Designing a minibinder against a YCII-related protein

We start from a helical minibinder of 76 residues, modelled with its second helix lying across a helical face of the target, a YCII-related domain-containing protein from Corynebacterium. Everything here, structures and binding effects alike, is computed rather than measured and may be mistaken.

The target sequence: MTYFAVLYTYNPDSEKVAEVRTVHREFIANLHAEGKIVGSGPFVDGDGGALIVIKLEEGSNLVDAETLMNNDPFHVENVLDNRVIRSWNPVTKDF

The starting binder: SEEEVDAFLARGGRLSYLLLLTIFNRMRTSIAQNVPPEERKKAVREQLAKLIEKARKHSSKEDYDRFIAYLKNFPQ

Computed backbone of the complex, before any changes:
Amino acid sequence: MTYFAVLYTYNPDSEKVAEVRTVHREFIANLHAEGKIVGSGPFVDGDGGALIVIKLEEGSNLVDAETLMNNDPFHVENVLDNRVIRSWNPVTKDF
Amino acid sequence: SEEEVDAFLARGGRLSYLLLLTIFNRMRTSIAQNVPPEERKKAVREQLAKLIEKARKHSSKEDYDRFIAYLKNFPQ
């Protein structure tokens, strides 16, 4: 398995983010049903944003992760202030 | 569900772009949970064809075109 951390930045008070959130969650639910989600959720510190940790087949690269996440309604609708995707090695994990 | 969508449309409901994405992703989730991996591509294609036809009849041109553009970026 190859893992990627997806970090979203968005305004927690954005009406556009709130408008798209349901569709985004359906997209994440689909990835989870396909076995591609380790964990996903918003930060709860009041600054907005989210962490999504995905898992792809061994040999997957950053372009594969980007291609997959380009289909996220949050990305498609341009409601994010920033997106960072990084390869991640879970050296210590409980999953 | 398909029944809920059909009832909504029968009452004159319209399919917005975001609603189409919601229906599409729920359909894919249901297929991932209930259909063997080797049959999923066919099942998605069959159900998506039905959804596209509903969109043609019940969406604005703008919403339909956005939905089609979204689908073109989606991997097989």

Along that second helix, the binder's Y17 hydrogen bonds to the target's E77, L18 and L21 rest on the target's V23, and N25 lies against the target's E26 and F27. The binder's R26 and R28 form salt bridges with the target's E26 and E34, respectively. From the fourth helix, R66 pairs with the target's E77, and Y70 reaches the target's N71 and V76. This design is our current lead, and every substitution is made in the binder.

We begin with L18→I, Y70→W and P75→L. Together they weaken predicted affinity. L18 had leaned on the target's V23, Y70 had hydrogen bonded to the backbone of the target's N71, and P75 had only grazed that residue. The candidate cannot be placed reliably on the target, so we have no new contacts to read and cannot single out a cause.

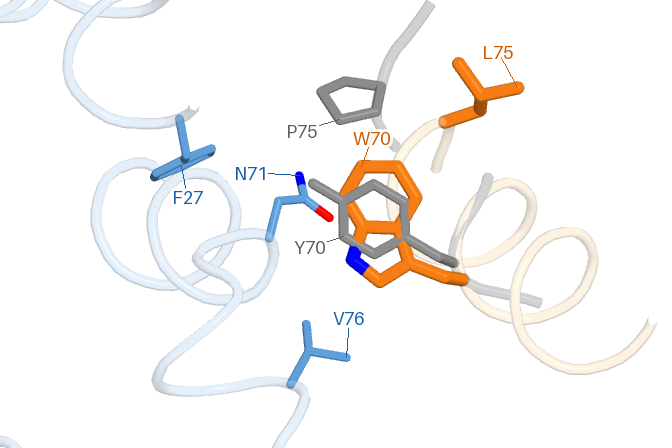
Y70→W and P75→L, laid onto the earlier design's pose near the target's F27, N71 and V76, with old side chains gray, new ones orange and target residues blue. These views use one predicted model apiece and draw its polar contacts as dashes; the discussion ignores those that don't recur across predictions.

Now take Y17→F. According to the structural model, it greatly increases binding. Removing the hydroxyl costs the hydrogen bond to the target's E77, but the ring now packs against both V76 and E77 of the target. The binder's L18 and L21 pick up the target's E77 and P73, respectively, while R28 loses a backbone hydrogen bond to the target's N30. Nonpolar packing seems to be worth more here than an exposed hydrogen bond, for which water competes. This becomes the current lead.

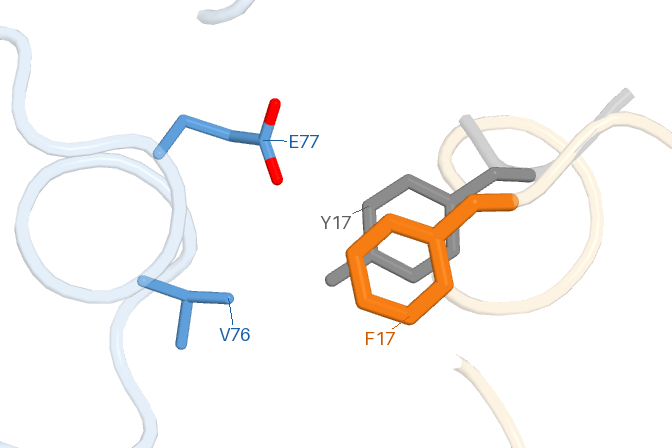
Y17→F beside the target's V76 and E77.

On that background come N25→F, T29→S and K42→R. The set is predicted to be beneficial for binding. Where asparagine touched the target's E26 and F27, phenylalanine also reaches V23 and P73, a largely nonpolar patch well suited to an aromatic ring. The binder's L18 and L21 draw back from that patch. S29 gives up threonine's packing on the target's N30 and A33, but keeps the hydrogen bond to the N30 backbone and adds one to its side chain. Position 42, in the third helix, has no lasting contact either way. F25 is a tempting explanation, though the three were not tested separately. All are carried into the current lead.

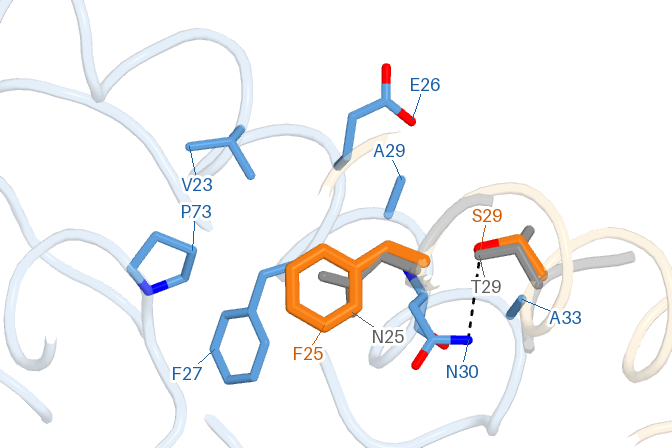
N25→F and T29→S among the target's V23, E26, F27, N30 and P73.

For the candidate with T22→D, F25→G and R26→L, predicted binding deteriorates sharply. All three original residues touched the target's E26, and no dependable pose emerges without them. Chemistry offers several possible reasons: aspartate puts negative charge near a glutamate, leucine cannot form the salt bridge, and glycine both removes the ring and tends to destabilize a helix. We keep the current lead.

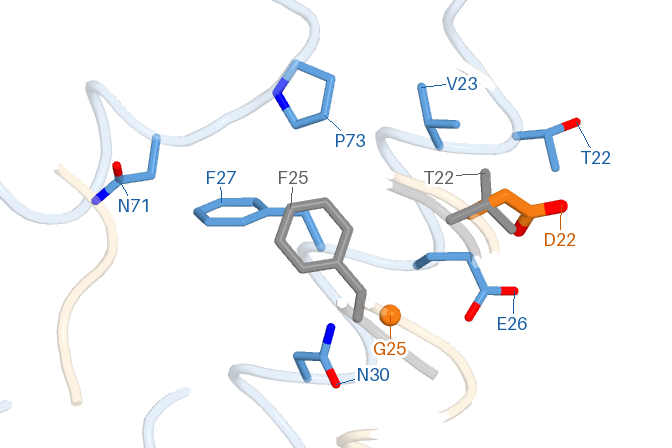
F25→G and T22→D near the target's V23, E26, F27 and P73.

With T22→A, R28→L and S29→Q, computed binding comes out weaker than for the current lead. A22 loses the packing on the target's E26. L28 rests on the target's N30 but has neither arginine's hydrogen bond to it nor the salt bridge to E34. The longer Q29 hydrogen bonds to the target's E26 instead of N30. The loss of polar links around N30 and E34 may be what hurts.

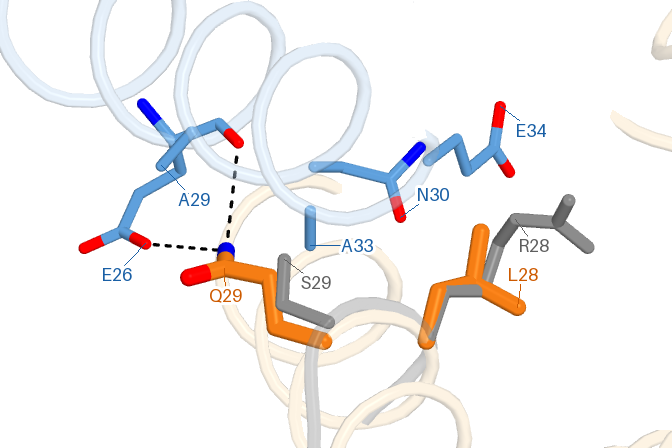
S29→Q and R28→L by the target's E26, N30 and E34.

A note on K41→E: it leaves predicted affinity about as it is. Neither side chain at this third-helix position holds a contact with the target, which probably explains why reversing the charge matters so little. It is not carried forward.

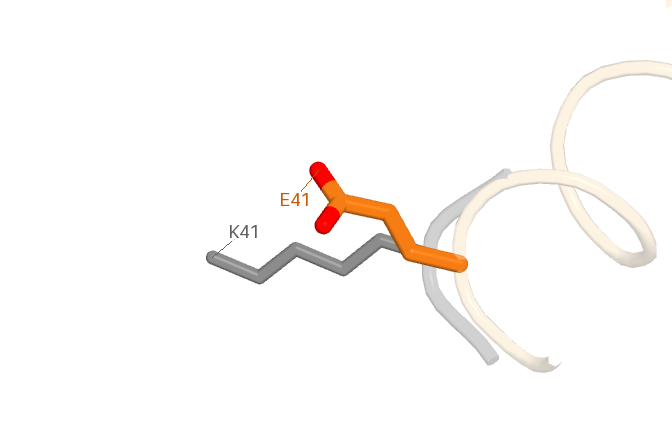
K41→E, with no target residue near enough to draw.

Next is K61→P, which according to the model leaves binding essentially unaffected. This fourth-helix position is off the interface before and after. Proline can disrupt a helix, but no penalty is apparent here, and the current lead stays.

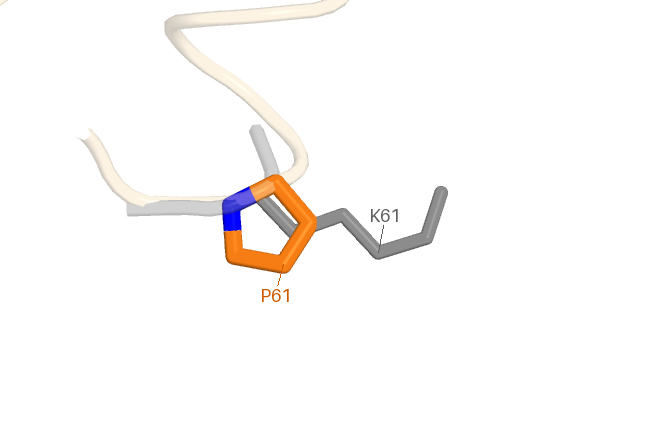
K61→P, with no target residue within drawing range.

Now combine L18→Y, F25→M and R26→L. For modelled binding, this is strongly detrimental. Y18 keeps leucine's packing on the target's E19 and E77 and adds a hydrogen bond to E77. M25, however, loses the target's V23 and P73 while gaining N30, and L26 touches the target's E26 without a salt bridge. The binder's R28 and S29 also lose hydrogen bonds to the target's N30. The added bond apparently cannot make up for these losses.

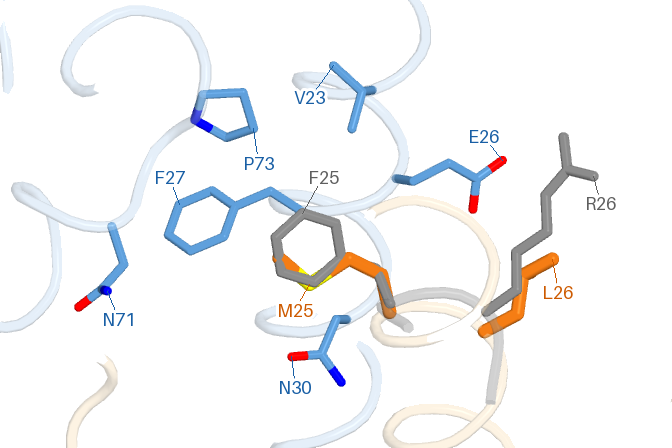
F25→M and R26→L facing the target's V23, E26, F27 and P73.

For the F25→W, S29→N and Q33→Y candidate, binding probably deteriorates. Tryptophan is larger than phenylalanine, yet it too misses the target's V23 and P73, settling on E26, F27 and N30. N29 hydrogen bonds to both E26 and N30 of the target, but the binder's R28 loses its bond to N30. Y33 gives up glutamine's contact with the target's A33. Larger side chains do not necessarily fit this surface better.

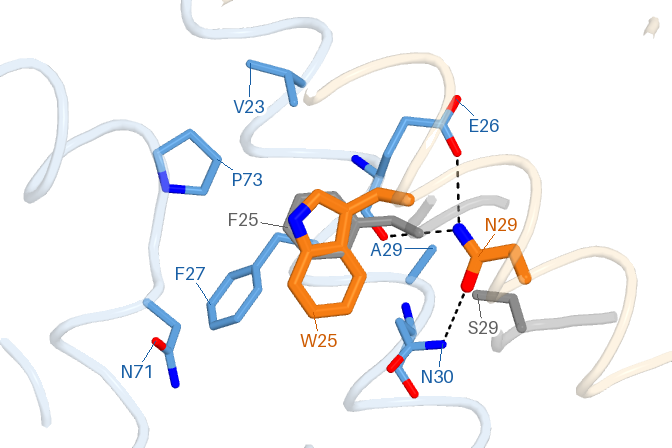
F25→W and S29→N around the target's E26, F27, A29 and N30.

With F17→R, T22→L and R28→Y, predicted binding comes out below that of the current lead. R17 gains a salt bridge to the target's E77 but loses the packing on V76. L22 touches the target's E26 much as threonine did. Y28 only brushes the target's N30 and E34, where arginine had a hydrogen bond and a salt bridge, and the binder's S29 loses its earlier bonds to N30. The result fits a preference for a ring at 17 and arginine at 28, without separating the two.

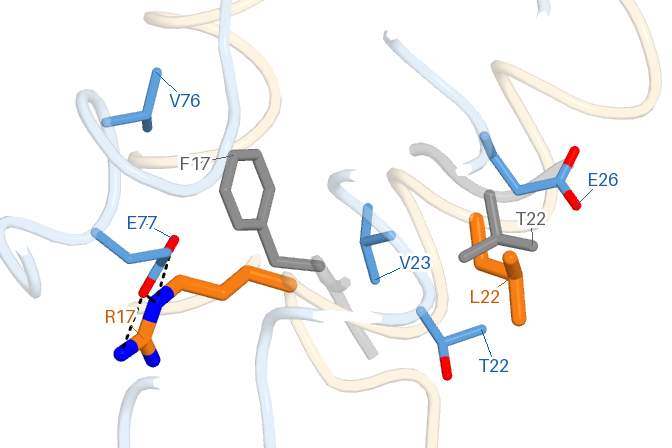
F17→R and T22→L near the target's V23, E26, V76 and E77.

Consider A32→L, which leaves predicted affinity roughly unchanged. At this end of the binding helix, leucine extends alanine's contact with the target's A33 to E34, while the binder's S29 loses its bond to the target's N30 backbone. There seems to be room for a larger residue but little reward, so alanine stays.

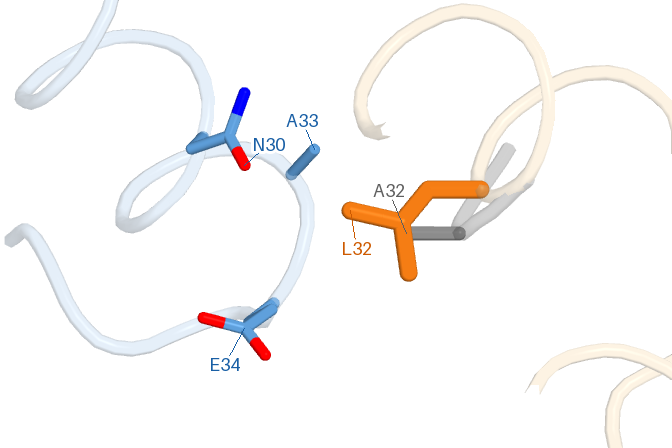
A32→L next to the target's N30, A33 and E34.

Then comes R66→H. According to the structural model, it decreases binding. Arginine reached from the fourth helix to form a salt bridge with the target's E77. Histidine, shorter and mostly uncharged, only skims the target's V76 and E77. Because this is a single substitution, it is good evidence that a long, positive side chain suits the position.

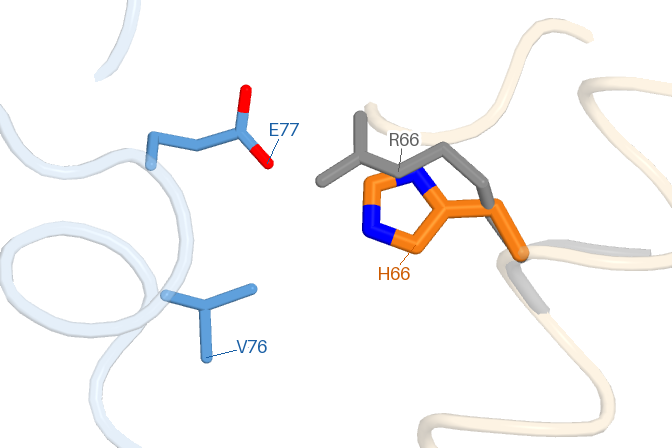
R66→H opposite the target's V76 and E77.

One helical turn along is Y70→A. For predicted binding, it is detrimental. Tyrosine packed on the target's N71 and V76 and hydrogen bonded to the N71 backbone, whereas alanine hardly reaches N71. Farther off, the binder's R28 and S29 lose hydrogen bonds to the target's N30, so the tyrosine may help steady the whole pose.

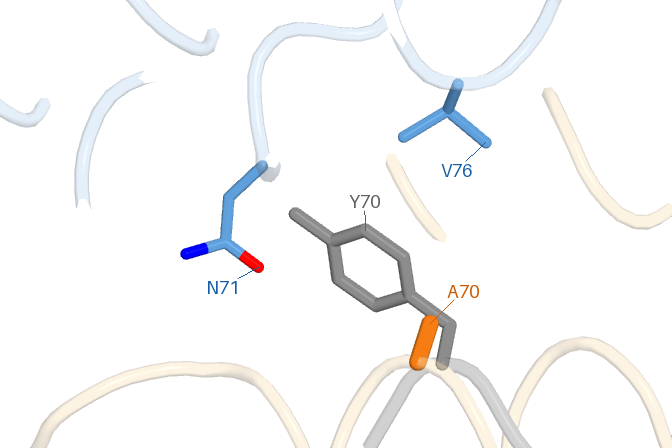
Y70→A by the target's N71 and V76.

For the candidate carrying L18→Y, S29→N and Y70→F, modelled binding deteriorates greatly. Y18 hydrogen bonds to the target's E77 and shifts from E19 to V20. N29 keeps bonds to the target's N30 and adds one to the E26 backbone. F70 retains the packing but, lacking a hydroxyl, loses the bond to the target's N71 backbone, and the binder's F25 slips off the target's V23. Those losses may contribute, though the contacts do not fully explain so large a drop.

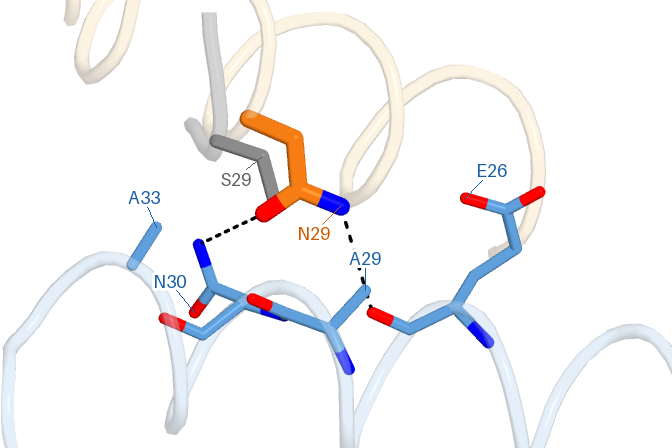
S29→N among the target's E26, A29, N30 and A33.

With L21→A, F25→H and R28→E, computed binding comes out far weaker than for the current lead. No credible pose is found, so we can reason only from the old contacts. L21 was marginal, but histidine brings a more polar ring to the patch F25 covered, and glutamate puts a like charge where R28 paired with the target's E34.

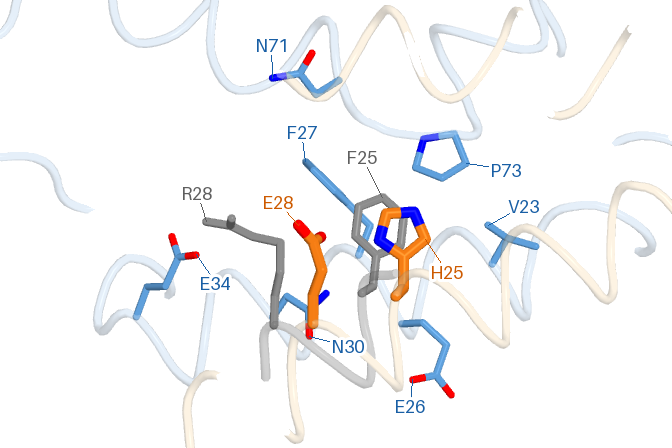
F25→H and R28→E near the target's V23, F27, N30, E34 and P73.

Now take L18→S, R26→L and P75→S, which together weaken predicted affinity. Serine at 18 is too small to keep the packing on the target's E19 and E77, and L26 again forfeits the salt bridge to the target's E26. In the loop, S75 gains a backbone hydrogen bond to the target's N71, apparently too little to compensate. Every candidate with R26→L has fared worse, though always with other substitutions present.

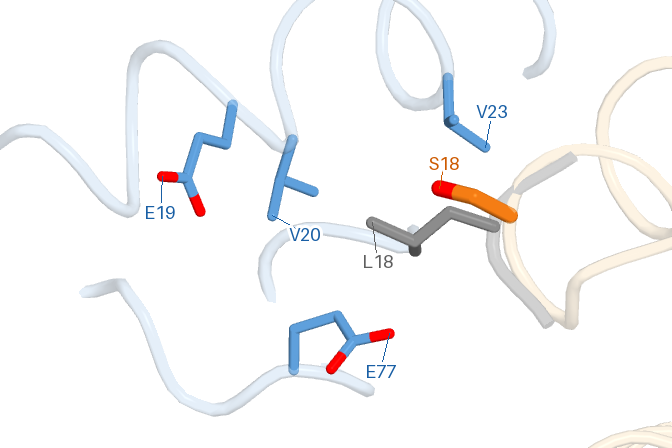
L18→S near the target's E19, V20, V23 and E77.

We turn to T22→V, which according to the model leaves binding about the same. Valine has nearly threonine's shape, keeps the contact with the target's E26 and adds V23, which the binder's L18 and L21 also touch again. The hydroxyl seems dispensable, but the extra packing brings no clear gain, and threonine stays.

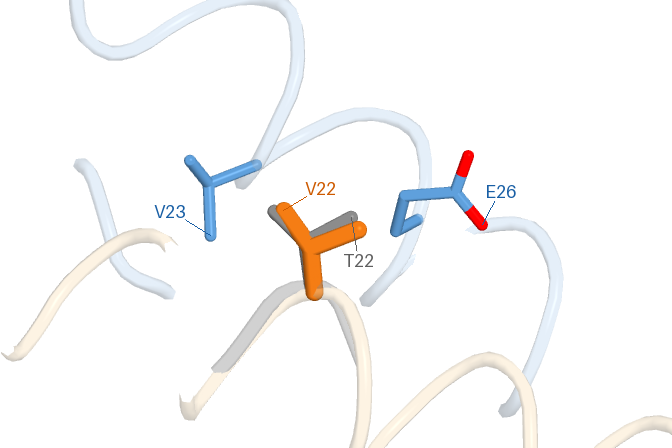
T22→V against the target's V23 and E26.

The best design overall therefore carries Y17→F, N25→F, T29→S and K42→R. It has a confidently modelled interface and is predicted to bind far better than the starting design.

Its sequence: SEEEVDAFLARGGRLSFLLLLTIFFRMRSSIAQNVPPEERKRAVREQLAKLIEKARKHSSKEDYDRFIAYLKNFPQ

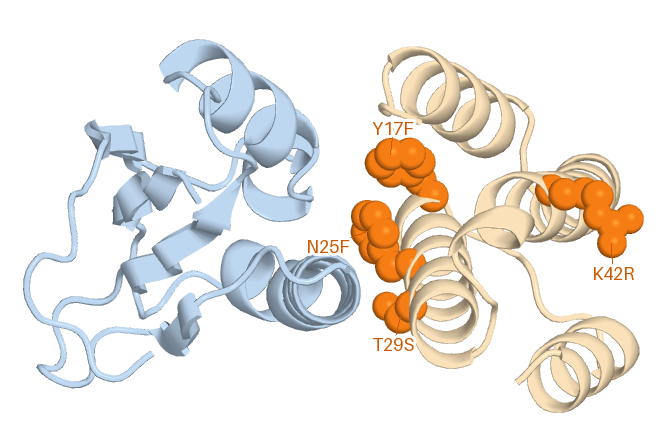
The final complex, with the target pale blue, the binder pale orange and the side chains that differ from the start as orange spheres.

So what does this target want? The predictions favor nonpolar rings backed by positive charges. Phenylalanine at binder position 17 packs on the target's V76 and E77 and gives the clearest single gain. Phenylalanine at 25 spans the target's V23, E26, F27 and P73, and tyrosine at 70 supplies both packing and a hydrogen bond at the target's N71. Arginines at 26, 28 and 66 meet the target's E26, E34 and E77, respectively. A small serine at 29 suits the target's N30, and leucine is the best-supported choice at 18. The evidence is most direct at 17, 66 and 70, where substitutions were made alone.

The predictions argue against giving up those arginines, shrinking Y70, replacing F25, enlarging S29, or trading packing for an extra polar contact. Valine at 22 and leucine at 32 are tolerated without clear benefit, and the substitutions tried away from the interface, at 41 and 61, make little predicted difference.